# Binder positions against the DUF7668 domain, swap by swap

The target is the DUF7668 domain-containing protein from the unclassified Microgenomates group.

Target sequence: MLIALDQTVAEKIESAIRSIENELVNENYEKVVALTKDSRLTAKDVETALKNYSGKVTVAPGRVFDILEAIEISNFNPKAWAIDYDLWIDGKRSDLTLSLTVSFVGDETISSINNLHIL

Starting minibinder: NELEELLEIAEKAKKITKEELERITELFEEEFGEEFFVDEGSPSSYYEDFIHILRAYRRRRRR

Every structure and every binding outcome here is computed; none of these binders has been made or tested in a lab.

## Helix 3 and the loops at 14 and 34

Round one swaps two residues on helix 3 of the binder, E48I and H52Y. In silico, the pair should lower affinity for the target, and by a lot. In the parent, E48 forms a salt bridge with the target's R40 and hydrogen bonds to T101 and N114. H52 packs on A82, S99, L100 and N114, and hydrogen-bonds to T101, N114 and the backbone of L100. With both swaps in, the model no longer settles on a pose it trusts. One likely factor is that isoleucine has no charge to offer R40, but the two swaps can't be separated.

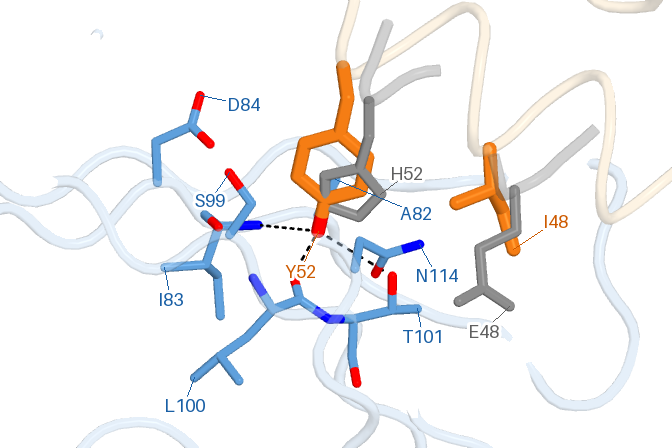
Close-up of E48I and H52Y with target residues including S99, L100, T101 and N114; the old side chains are gray, the new ones orange and the target's residues blue. Each close-up shows one of several predicted models, with close polar atoms joined by dashes; a bond that most other predictions lack is treated as absent in the text.

Round two goes back to the same parent and makes two loop swaps, K14Y and E35D. The sequence containing K14Y and E35D is predicted to bind the target far more loosely. Neither original residue does much: K14 grazes the target's N75 and E35 grazes N115. The replacements hold no lasting contact at all, and nearby E34 loses both its hydrogen bond to H117 and its packing there. The contacts show what goes missing, but not why such small changes would cost so much.

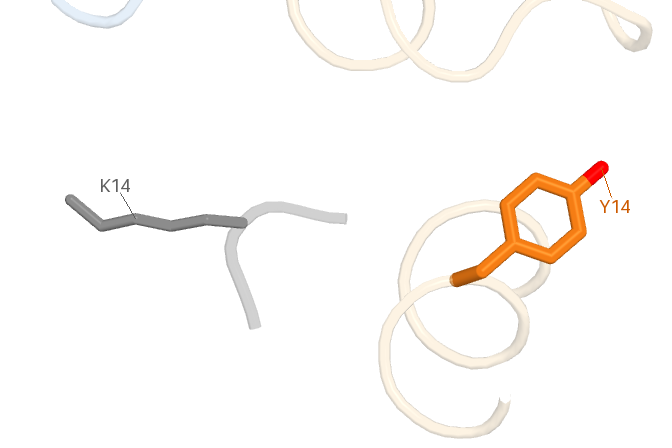
Close-up of K14Y, with the old binder laid onto the new pose; no target residue is close enough to be drawn.

Round three, still on the starting design, tries E48D and I51R. In terms of binding the target, this pair presumably makes the binder far inferior to the parent. E48 is the partner of R40 described above, while I51 packs on I73, a strand residue of the target. Once again no trustworthy pose comes out. Aspartate keeps the negative charge on a shorter side chain, whereas arginine brings a positive charge to a spot where isoleucine met isoleucine. That second change is a plausible problem, though the pairing leaves it unproven.

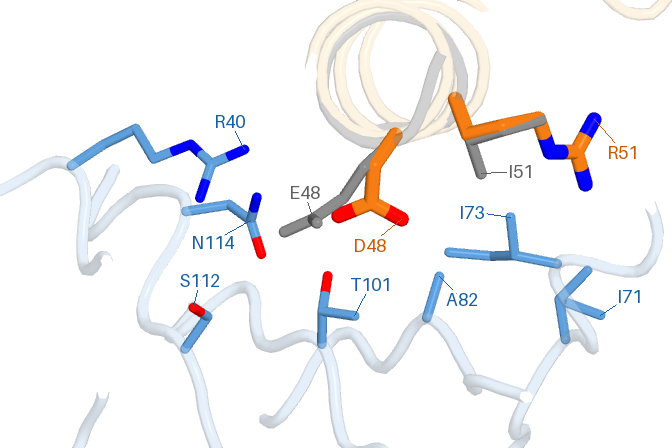
Close-up of E48D and I51R, with the variant laid onto the earlier design's pose, near target residues R40, I71, I73, T101 and N114.

Round four pairs K14W with E34H, both in binder loops. Should the binder carry K14W and E34H, its affinity for the target is predicted to fall steeply. In the parent, E34 hydrogen-bonds to the target's H117 and packs on it, while K14 only brushes N75. The variant's pose is too uncertain to read new contacts from. Replacing glutamate with histidine removes a negative charge facing H117, which may be part of the trouble.

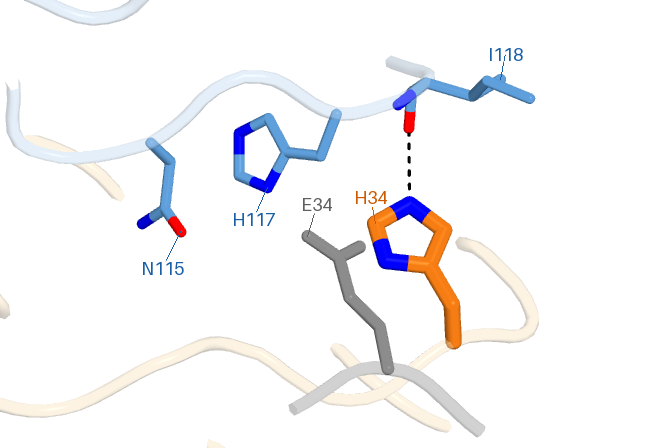
Close-up of E34H with target residues N115, H117 and I118.

## Positions 37, 56 and the arginine end of helix 3

Round five swaps P43V at the start of helix 3 and A56M further along it. The interaction between the target and this variant suffers badly, according to the prediction. P43 has no lasting contact with the target in the parent; A56 packs on L119, in a loop at the target's end. The new pose isn't reliable. Methionine is much bigger than alanine, so crowding at 56 is a reasonable guess, but P43V could matter too.

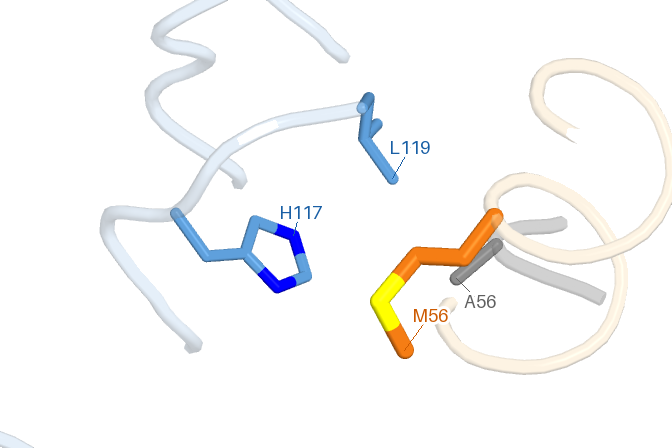
Close-up of A56M with target residues H117 and L119.

Round six combines F37M, in the loop before helix 3, with H52Q. Judged against the parent, the pair is predicted to confer much diminished binding to the target. F37 packs on the target's R40, L41 and D45, and H52 has the packing and hydrogen bonds listed in round one. No dependable pose remains. Glutamine can still hydrogen-bond but has no aromatic ring, so polarity alone may not be enough at 52.

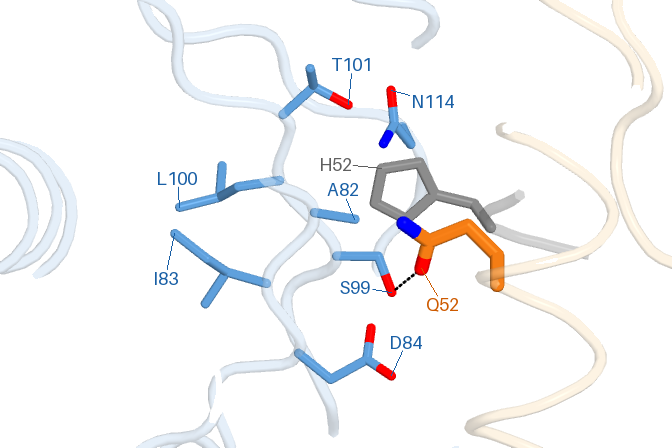
Close-up of H52Q with target residues including A82, S99, L100, T101 and N114.

Round seven brings E34H back, this time with R59N. In silico, E34H plus R59N should lower affinity for the target substantially. R59 sits near the end of helix 3, where it forms a salt bridge with the target's D86 and packs on L119; E34 works on H117. The model loses confidence in the pose here too. Asparagine is shorter and uncharged, so it can't replace that salt bridge, which probably contributes.

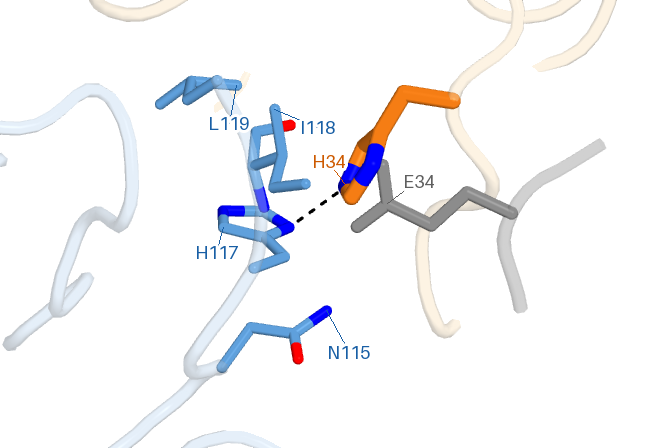
Close-up of E34H with target residues N115, H117, I118 and L119.

Round eight makes the swaps F37M and R60E. The sequence containing them is predicted to bind the target far more loosely than the parent. M37 keeps no steady contact where F37 had packed on R40, L41 and D45. R60 had hydrogen-bonded to the backbone of I118 and packed on L119; E60 merely skims L119. Elsewhere, D39 comes off R40 and R63 loses its salt bridge with D95. Reversing the charge at 60 may be what disturbs this arginine-rich end, but F37M is in the mix as well.

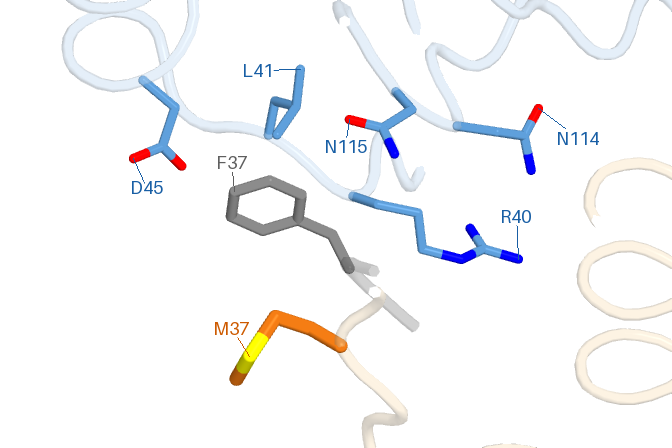
Close-up of F37M with target residues R40, L41, D45, N114 and N115.

## Positions 14, 44, 45 and 55

Round nine takes the same parent and adds K14Q and A56V. In terms of binding the target, the pair presumably makes the binder inferior to the parent, though not as drastically as in the earlier rounds. Locally things look fine: Q14 packs on N75, and V56 packs on H117 as well as L119. The losses are elsewhere, with F36 leaving H117 and F37 leaving R40 and L41. Those may outweigh the local gains.

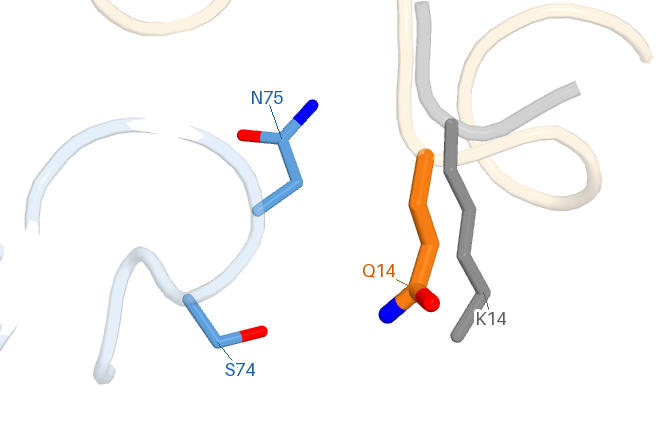
Close-up of K14Q with target residues S74 and N75.

Round ten swaps F37L and, early in helix 3, S45Q. Should the binder carry both, its affinity for the target is predicted to rise. The contacts don't explain it. L37 gives up the packing on R40, L41 and D45, D39 no longer packs on R40, and Q45 only lightly touches D38 and R40, where S45 touched R40 alone. Both swaps are carried forward, so the parent now has L37 and Q45.

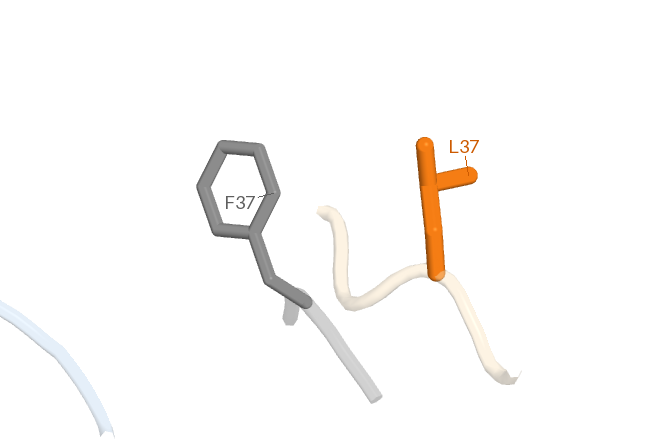
Close-up of F37L, with the old binder laid onto the new pose; no target residue is close enough to be drawn.

Round eleven tests H52F and R59A on that new parent. The interaction between the target and this variant is predicted to suffer severely. H52 still has its hydrogen bonds to T101, N114 and the backbone of L100, and R59 its salt bridge with D86. The variant gives no pose worth trusting. Phenylalanine keeps an aromatic ring but can't hydrogen-bond through its side chain, and alanine can't form a salt bridge, so either loss could hurt.

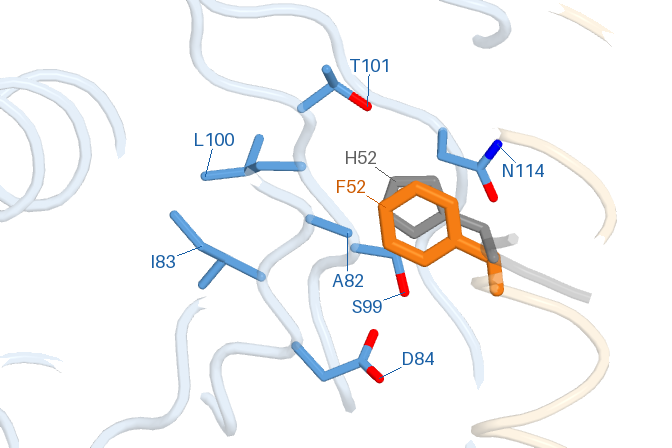
Close-up of H52F with target residues including A82, S99, L100, T101 and N114.

Round twelve swaps S44R and R55M, both on helix 3. Judged against the parent, the pair is predicted to confer improved binding to the target. R44 keeps S44's packing on F76 and adds a hydrogen bond to the backbone of P78. M55 gives up a salt bridge with D84 but packs on E69, I71, A82, I83 and D84. Around them, Y47 reaches N75, I51 reaches I71 and R59 gains a salt bridge with E69, while E34 loses a hydrogen bond to N115 and E48 loses those to T101 and N114. Broader packing by a flexible, nonpolar side chain probably helps. Both swaps stay, joining L37 and Q45 in the parent.

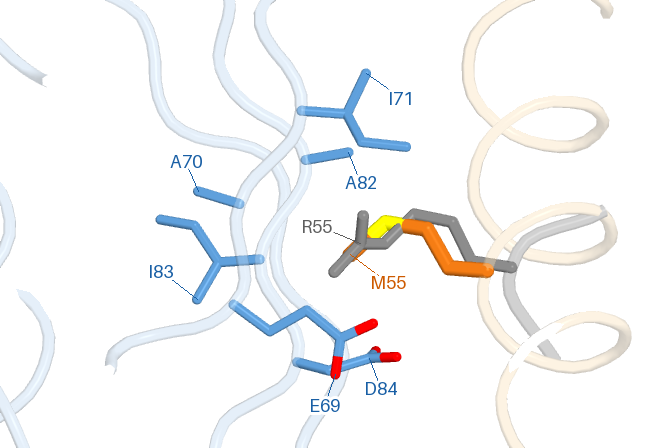
Close-up of R55M with target residues E69, A70, I71, A82, I83 and D84.

## Positions 48 and 56 together, then 44, 55, 35 and 45

Round thirteen tries E48F with A56V. In silico, the pair should lower affinity for the target. F48 packs on I73, A80 and T101 but loses the salt bridge with R40; V56 stays on L119. R44 now packs on P78 and H52 hydrogen-bonds to S99, yet E34 and F36 come off H117 and D49 loses its hydrogen bond to N114. Extra greasy contact apparently doesn't make up for the missing charge and the other losses.

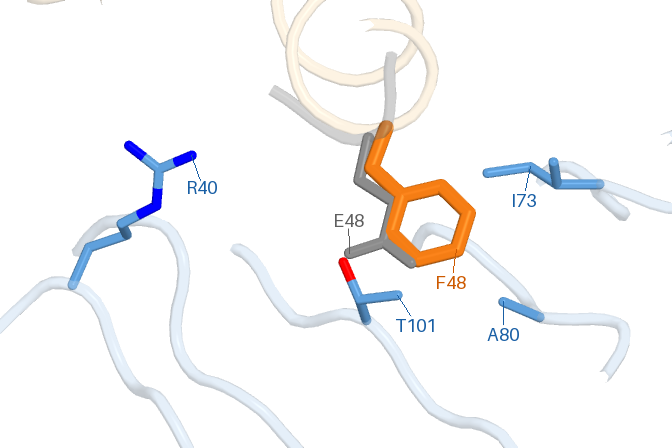
Close-up of E48F with target residues R40, I73, A80 and T101.

Round fourteen pairs E48D with A56L. The sequence containing these swaps is predicted to bind the target more loosely. D48 has no salt bridge with R40 and just skims I73 and T101, which fits its shorter side chain. L56 packs on H117 instead of L119. P43 gains packing on F76 and R59 a salt bridge with D84, but F36 leaves H117, R59 loses a hydrogen bond to T97 and R63 comes off L119.

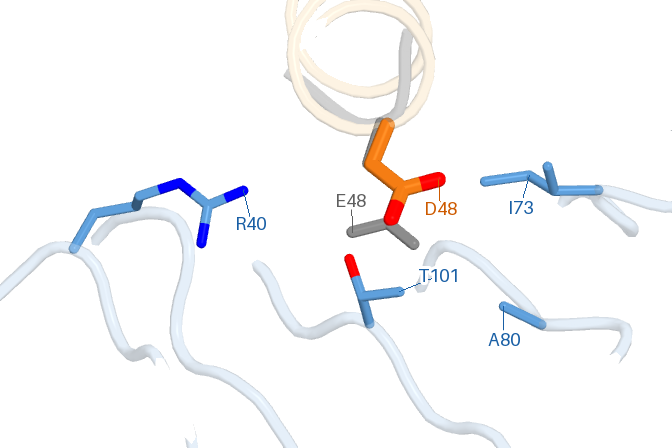
Close-up of E48D with target residues R40, I73, A80 and T101.

Round fifteen swaps R44N and M55Y. In terms of binding the target, this presumably makes the binder far inferior to the parent. N44 still packs on F76 but loses the hydrogen bond to the backbone of P78, and Y55 packs on I71 alone. New contacts do appear: K14 hydrogen-bonds to S74, E34 to N115, and E48 packs on F76. Against that, I51 leaves I71, and R59 and R62 both lose salt bridges with E69. Tyrosine's rigid ring may suit this patch less well than methionine's flexible chain.

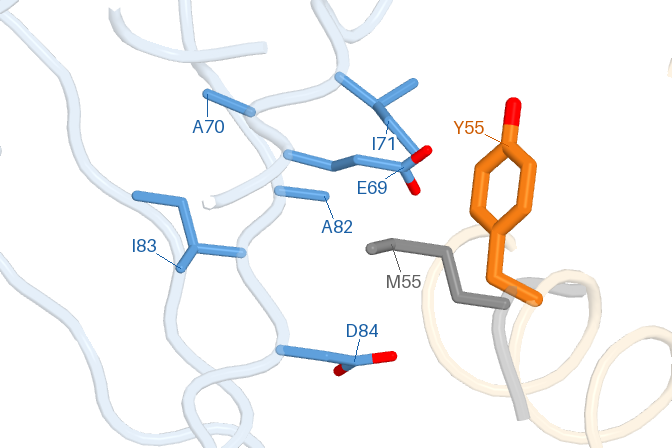
Close-up of M55Y with target residues E69, A70, I71, A82, I83 and D84.

Round sixteen swaps E35R and Q45S. Should the binder carry them, its affinity for the target is predicted to fall. Position 35 has no steady contact before or after, and S45 only brushes R40. E34 gains a hydrogen bond to N115 and L37 packs on R40 and L41, while R59 loses its salt bridge with E69. That loss may count, but the contacts don't really settle the matter.

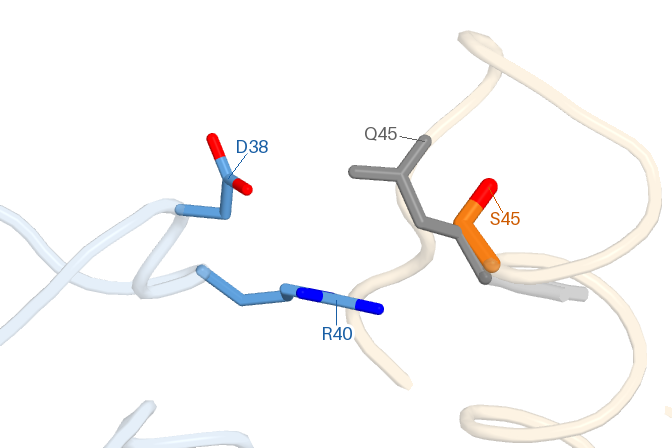
Close-up of Q45S with target residues D38 and R40.

The best design overall is therefore the round twelve sequence, carrying F37L, S44R, S45Q and R55M. It is predicted to bind far better than the starting design, with a confident modelled interface.

Final sequence: NELEELLEIAEKAKKITKEELERITELFEEEFGEEFLVDEGSPRQYYEDFIHILMAYRRRRRR

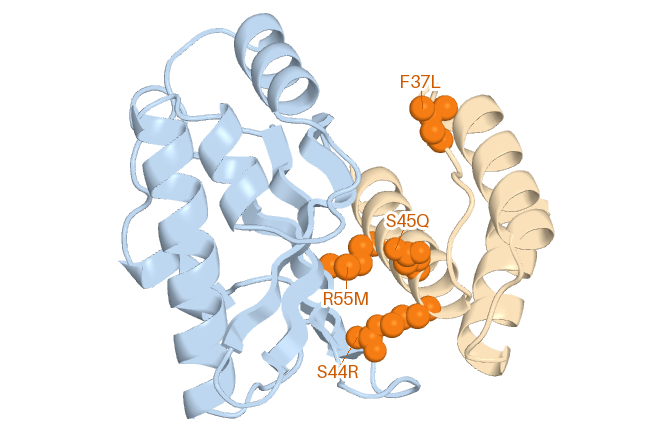
The whole final complex, with the target in pale blue, the binder in pale orange and the side chains that differ from the start as orange spheres.

## What this target wants from a binder

Swaps always came in pairs, so these are leanings, not isolated effects. The predictions favor an acid at 48 that is long enough to reach R40: isoleucine, phenylalanine and the shorter aspartate all sit in weaker variants. D49 also pairs with R40 but was never varied. At 52 they favor histidine, which combines packing with hydrogen bonds to T101, N114 and L100's backbone; tyrosine, glutamine and phenylalanine all come with large predicted losses.

Next to the strand residues I71 and I73, keep I51 nonpolar, and prefer methionine at 55 to tyrosine. Arginine at 44 looks useful beside F76 and P78. At the far end of helix 3, positive side chains at 59 and 60 suit a surface with E69, D86 and D95, so avoid neutral or acidic replacements there. Keep 56 small, since valine, leucine and methionine all appear in weaker variants, and keep glutamate at 34 to face H117.

Positions 14, 35, 37 and 45 are harder to read. Every swap tried at 14 and 35 came with a predicted loss, despite slight contacts there. Leucine at 37 and glutamine at 45 arrived together in a better design, for reasons the contacts don't show.